# Reading the interface between a minibinder and UvsY

The target, UvsY: MNLEDLKEEAKKDLPILNHEHMEQESFKNQIIKPKWLEYKTNFEQLLIMRRSEHQKLYREKWEYYGGKSDAKVYAARPFDIKVLKNDLQMYIQSDDEILELQNKIAYYELIIKYIEGVVKSIDNRGWDIRHAQDWKKFEAGMI

The starting binder, 71 residues long: NNNDSDDALFEAVARRFIEKFERSGTIGGVPDWEIEEYLVLMVERVKDPDLLARARAILALVRERRRREAQ

A model of the two together, with the target as the first chain:
Amino acid sequence: MNLEDLKEEAKKDLPILNHEHMEQESFKNQIIKPKWLEYKTNFEQLLIMRRSEHQKLYREKWEYYGGKSDAKVYAARPFDIKVLKNDLQMYIQSDDEILELQNKIAYYELIIKYIEGVVKSIDNRGWDIRHAQDWKKFEAGMI
Amino acid sequence: NNNDSDDALFEAVARRFIEKFERSGTIGGVPDWEIEEYLVLMVERVKDPDLLARARAILALVRERRRREAQ
């Protein structure tokens, strides 16, 4: 699952492990932050394509439940209930393909929100490294 | 028209996706099974012949890569 894979990657990226070489931990931020920002843009672009897919599917289902699709569509998937125009949205919103696509869209929104949290944690990691370096300088008598 | 602007947006985003894959062989953070799903969608909707040919080439590459990983 994409979210669990991203969580595993964040678990490797976020800890400050080499306390003796904080400069290397600081350089790590310069590597991981652009990577996670690229992940965010990739998933935002995927979400745009899924939303476009949803618009097309919605139009298709509007025609289908309204009885206005090609005859071969109804031969393959029969639907002979006359649905009033006021009821069309109810049929579309309960359609299994629409629900599945809406769930995919919601999942991408969740992934993007998670990545935003990781980026924020990377920024916090930078402040934590600076604080730890200042404390080491204090202990050594440099400040 | 909503359809024309939506198709133009889709194709612009598809172009960026294809260009990213061509540069690096991957889409960062996106597994091959998901890359394949989007390439199938692009092959179905992209009208620019050059972009369509590139999408098909990448789709074949990703399918072969997935086949090897399943073995």

The site lies mainly along a target helix, where Leu46, Ile48 and Met49 offer a hydrophobic surface between polar Asn42 and Ser52. The binder covers it with its first two helices and their connecting loop.

All structures and binding effects here are computed, not measured. Every substitution is in the binder, and each mutant is compared with the parent sequence, the best design so far.

## Around target Ser52

Binder Arg45, in helix 2, hydrogen-bonds to target Ser52 but lies against target Lys56, another positive charge. What does R45M do?

Prediction: The mutant outperforms the start in silico and becomes the parent sequence. Methionine rests on target Ser52 and Glu53. Relief of charge repulsion may help in this setting, though neighboring contacts also shift.

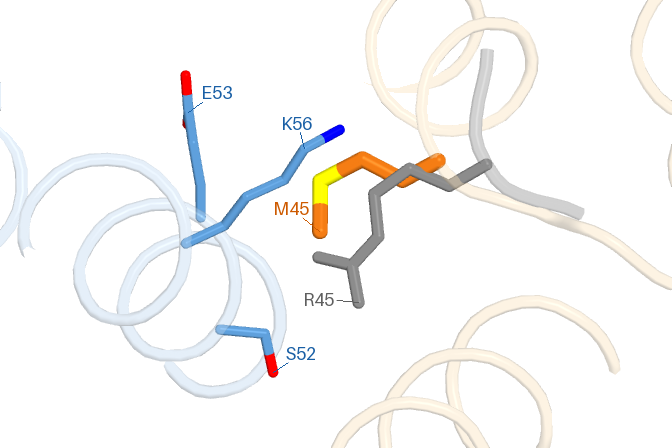
R45M beside target Ser52, Glu53 and Lys56, with the old side chain gray, the new one orange and target residues blue. Here and below, any dashes link polar atoms that lie close in one sampled model; some don't hold up in repeat predictions, and the text doesn't count them.

Binder Asn2 has no steady contact, Asp6 in helix 1 grazes target Ser52 and Gln55, and the binder's loop residue Gly28 hydrogen-bonds through its backbone to target Asn42. What follows from N2P, D6N and G28A?

Prediction: This mutant is predicted to bind better, and all three substitutions carry forward. Binder Asn6 hydrogen-bonds to the side chain and backbone of target Ser52, while binder Ala28 keeps the backbone bond and adds packing against target Glu38 and Tyr39. Either could explain the gain.

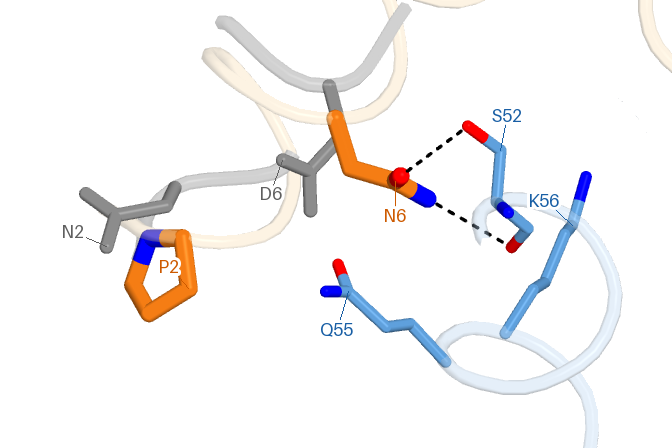
D6N and N2P, with target Ser52, Gln55 and Lys56.

## Helix 2 and the surface around target Leu46

Binder Tyr38 lies against target Leu46, Met49, Arg50 and Tyr108, hydrogen-bonding to all but the methionine. In the loop, binder Ile27 touches target Asn42, and binder Ala28 meets target Glu38, Tyr39 and Asn42. How do I27H, A28V and Y38Q fare?

Prediction: The mutant scores below the parent sequence. Glutamine no longer reaches target Tyr108 and valine loses target Glu38, although histidine gains a hydrogen bond to target Asn42. No single cause can be assigned.

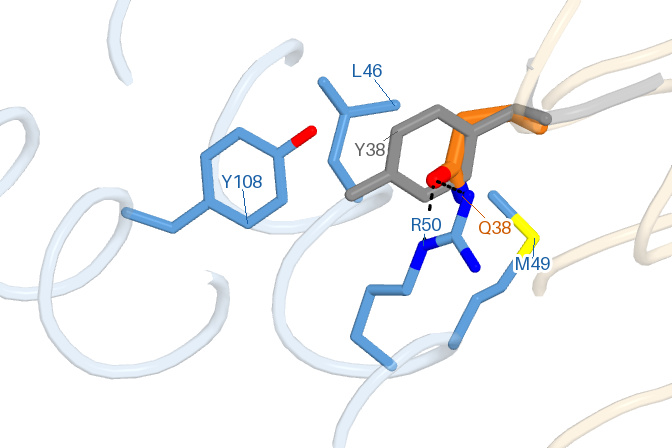
Y38Q with target Leu46, Met49, Arg50 and Tyr108.

What if the same tyrosine and isoleucine change along with binder Asn6, the partner of target Ser52, through N6D, I27A and Y38L?

Prediction: Modelled binding is far worse. Leucine retains some packing without hydrogen bonds, alanine hardly reaches target Asn42, and aspartate loses target Ser52. These losses may add up.

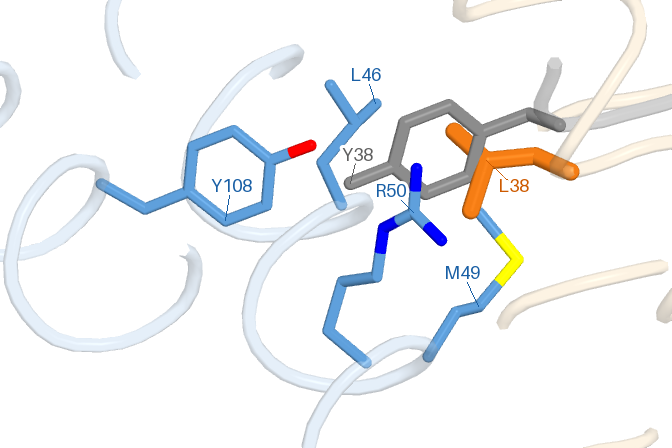
Y38L with target Leu46, Met49, Arg50 and Tyr108.

In helix 2, binder Glu34 hydrogen-bonds to target Tyr108, and binder Leu41 rests on target Met49 and Glu53. What happens with E34Q and L41V, plus N6E opposite target Ser52?

Prediction: The mutant greatly underperforms in silico. The model cannot place it reliably, so contacts offer no explanation.

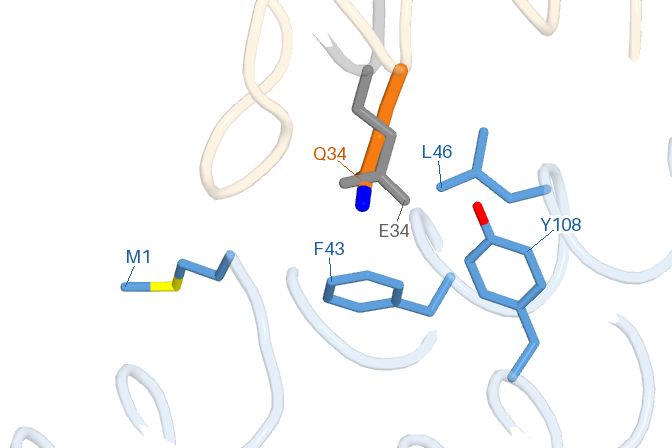
E34Q with target Met1, Phe43, Leu46 and Tyr108.

Binder Lys20, in helix 1, hydrogen-bonds to target Asn42 and Gln45. How does K20R fare alongside N6G and E34Q, which replace partners of target Ser52 and Tyr108?

Prediction: It is far less likely to bind, by the model, and its placement is again uncertain. The last three mutants all remove binder Asn6, which suggests that this residue matters, though none changes it alone.

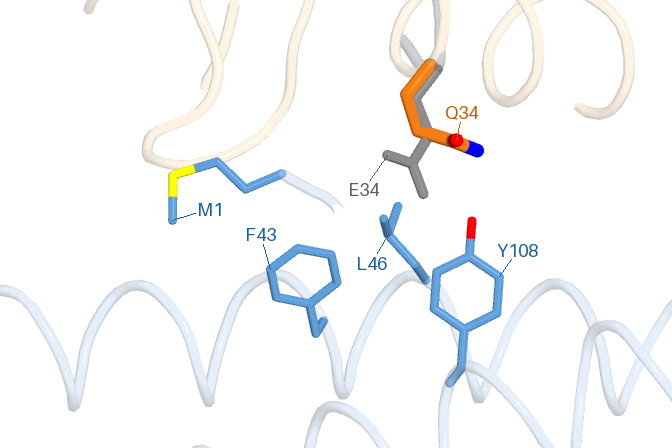
E34Q overlaid on the parent's pose, with target Met1, Phe43, Leu46 and Tyr108.

Binder Asn1 has no lasting contact, Tyr38 reaches from target Leu46 to Tyr108, and binder Met45 touches target Glu53. What about N1G, Y38A and M45R?

Prediction: The mutant scores above the parent sequence and replaces it. Alanine only brushes the target, and arginine regains target Ser52. Binder Asn6 now hydrogen-bonds to target Gln55, and binder Asp7 forms a salt bridge with target Lys56. Tyrosine's contacts appear dispensable here; perhaps a small residue lets the helices settle differently.

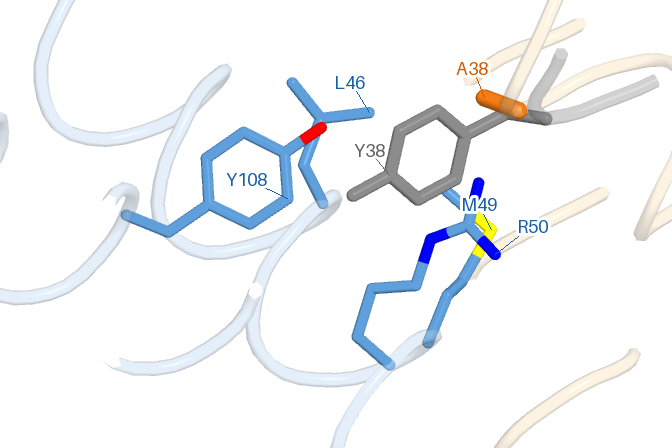
Y38A with target Leu46, Met49, Arg50 and Tyr108.

Binder Arg45 again sits by target Ser52 and Lys56. What does R45M do in this background?

Prediction: The two designs score about level, so arginine stays. Methionine meets target Ser52 and Glu53, but binder Asp7 loses its salt bridge, possibly offsetting the reduced repulsion. A substitution's value can depend on the surrounding sequence.

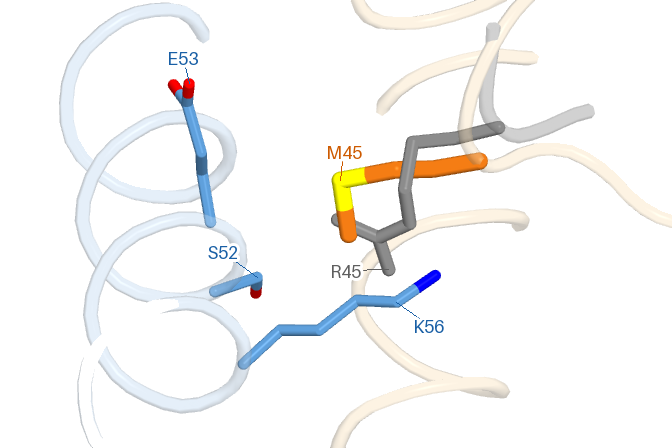
R45M with target Ser52, Glu53 and Lys56.

## The rim and beyond

Binder Ala53, in helix 3, makes no steady target contact. Does A53E matter?

Prediction: Expected binding is about the same, and the parent sequence stands. Glutamate also finds no target partner, which probably explains the indifference.

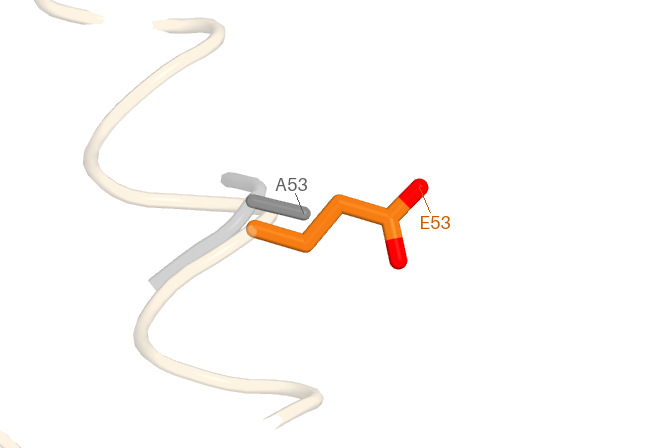
A53E, with no target residue near enough to draw.

Binder Glu36, in helix 2, likewise lacks a steady partner on the target. What comes of E36L?

Prediction: The mutant underperforms in silico. Leucine stays clear of the target, but binder Ala28 loses target Glu38 and binder Glu37 loses its backbone bond to target Arg50. The effect seems indirect, and its cause is unclear.

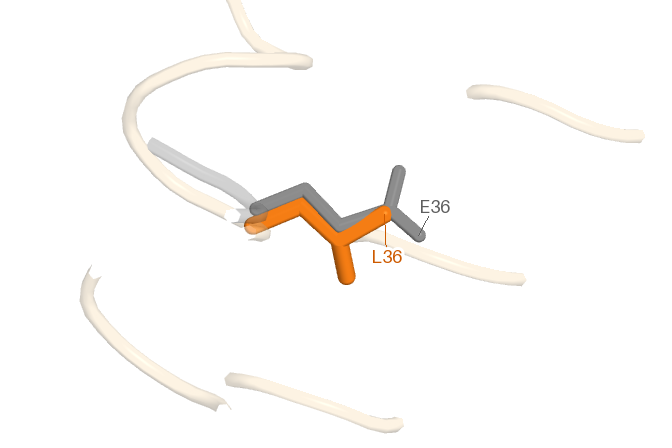
E36L, with no target residue within drawing range.

Near the chain's start, binder Asn3 grazes target Lys56 and Arg59, while binder Glu34 now only brushes target Phe43, Tyr107 and Tyr108. What if N3D and E34T accompany E36L?

Prediction: This mutant scores far below the parent sequence, with no dependable placement. E36L may contribute, but its cost alone is smaller.

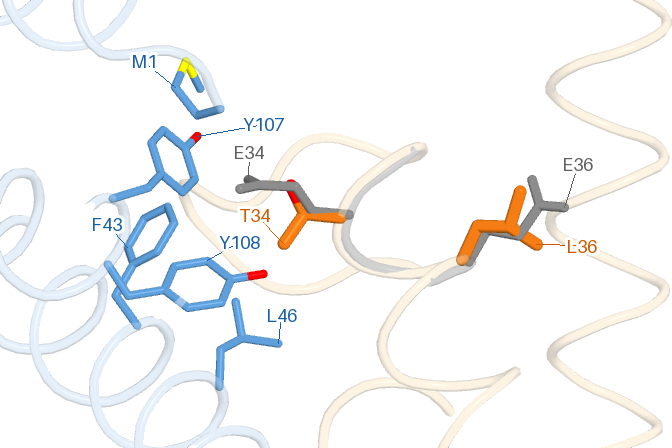
E34T and E36L overlaid on the parent's pose, with target Met1, Phe43, Leu46, Tyr107 and Tyr108.

Binder Ser24 and Glu44 have no lasting target contacts, and binder Glu34 has only faint ones. How do S24N, E34T and E44K compare?

Prediction: The result is roughly a tie in silico, and nothing is adopted. Threonine settles against target Leu46 and Tyr108, and appears tolerable in this company.

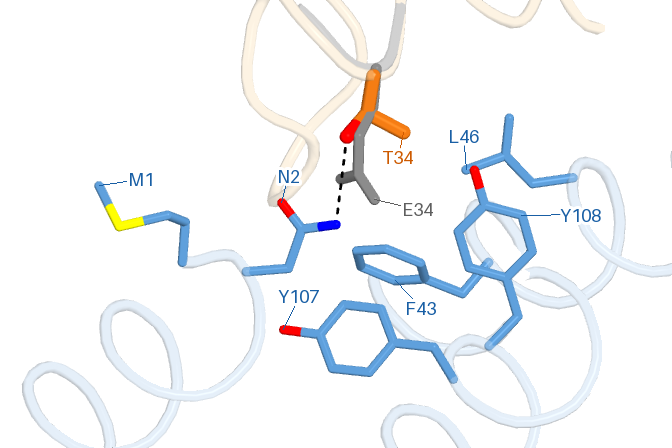
E34T with target Met1, Asn2, Phe43, Leu46, Tyr107 and Tyr108.

And N3D alone, where asparagine skims target Lys56 and Arg59?

Prediction: Computed binding is essentially unchanged, so asparagine remains. Aspartate forms salt bridges with both, while binder Asn6 loses its bond to target Gln55. Charge pairs near solvent often yield little, since water already satisfies them, and that may apply here.

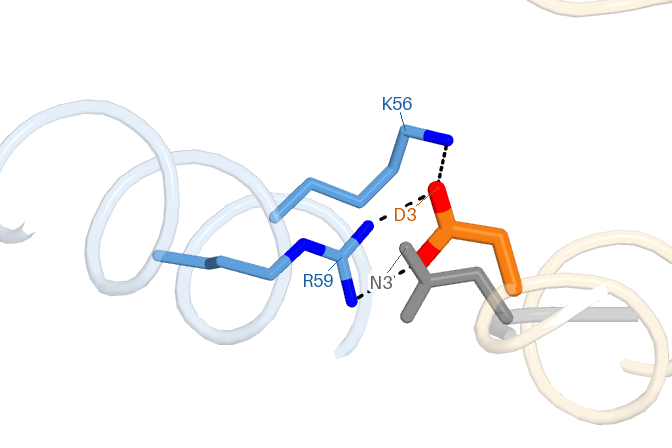
N3D with target Lys56 and Arg59.

Binder Lys20 hydrogen-bonds to target Asn42. In helix 2, binder Trp33 grazes target Tyr107, and binder Met42 leans on target Met49. What do K20A, W33Y and M42V do?

Prediction: The mutant scores about even with the parent sequence, which is retained. The lysine's bond disappears and valine scarcely reaches target Met49. New salt bridges from binder Glu34 and Glu37 to target Lys104 and Arg50, respectively, may compensate.

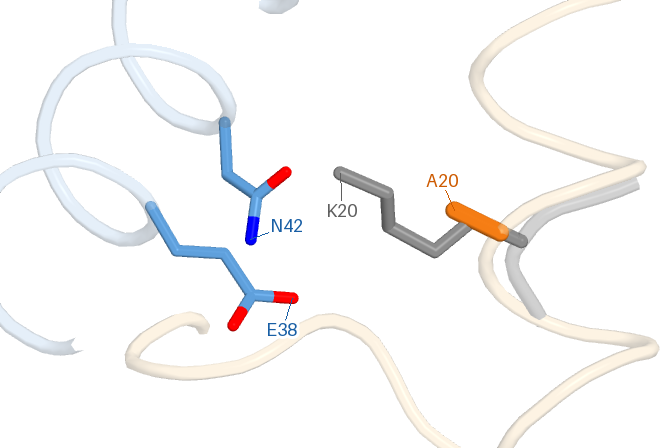
K20A with target Glu38 and Asn42.

## The loop beside target Tyr39 and Phe43

Binder Pro2 rests on target Arg59, binder Phe10 in helix 1 covers target Met49 and Ser52, and binder Gly29 skims target Tyr39 and Phe43. What is the effect of P2Q, F10W and G29P?

Prediction: The mutant is predicted to bind worse. The new proline contacts target Leu6, Tyr39 and Phe43, and tryptophan hydrogen-bonds to the backbone of target Met49. However, glutamine leaves target Arg59 and binder Asn6 loses the backbone of target Ser52, which may outweigh those additions.

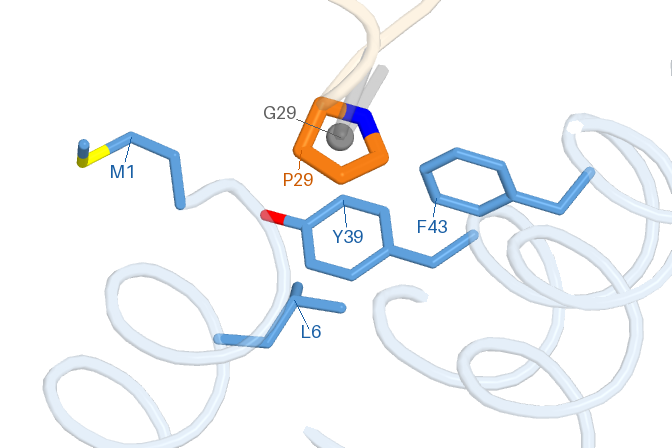
G29P with target Met1, Leu6, Tyr39 and Phe43.

Binder Leu41 lies across target Met49, Arg50 and Glu53. What if it changes together with the same proline and glycine, in P2R, G29W and L41I?

Prediction: By the model, this mutant is far less likely to bind. Tryptophan spreads over target Tyr39, Phe43 and the target's N-terminal residues, but arginine misses target Arg59, isoleucine loses target Arg50, and binder Asn6 lets go of target Ser52. Bulk in the loop may displace the binder, though the substitutions are not tested separately.

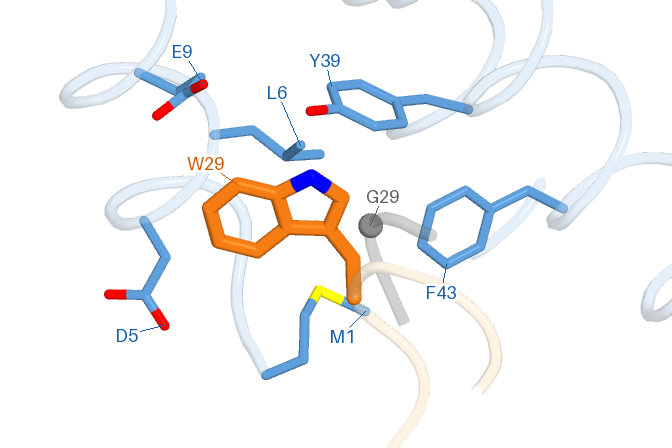
G29W with target Met1, Asp5, Leu6, Glu9, Tyr39 and Phe43.

## The whole interface

The best design carries N1G, N2P, D6N, G28A and Y38A. It far outperforms the start in silico, with a confidently predicted interface.

Its sequence: GPNDSNDALFEAVARRFIEKFERSGTIAGVPDWEIEEALVLMVERVKDPDLLARARAILALVRERRRREAQ

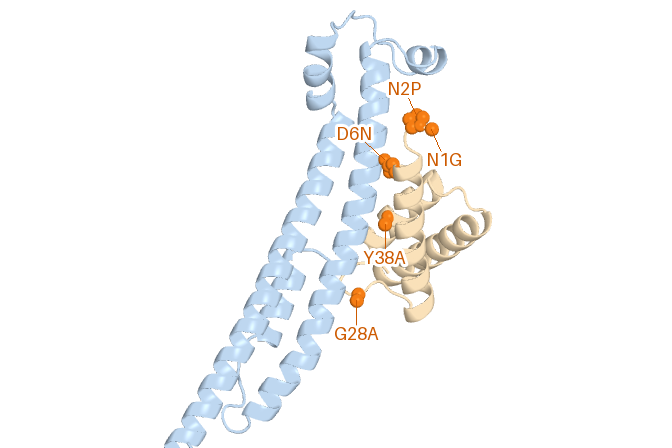
The final complex, target pale blue and binder pale orange, with side chains that differ from the start as orange spheres.

The predictions favor a hydrophobic center: binder Leu9, Phe10, Val13, Phe17, Val30 and Leu41 together cover target Phe43, Leu46, Ile48 and Met49. That picture rests mainly on the modelled structure, since none is changed alone.

Around this center, they favor a neutral amide at binder position 6 to hydrogen-bond with target Ser52, and alanine at position 28, with its backbone bonded to target Asn42. They also favor binder Pro2 against target Arg59 and a small side chain at binder position 38, although all these preferences come from combined substitutions. In the final background, binder position 45 accepts arginine or methionine.

The predictions argue against leucine at binder position 36, and against combinations that replace binder Asn6 or enlarge binder Gly29. Extra salt bridges at the rim bring no clear computed gain, and added packing is disfavored in the mutants where the bonds to target Ser52 give way.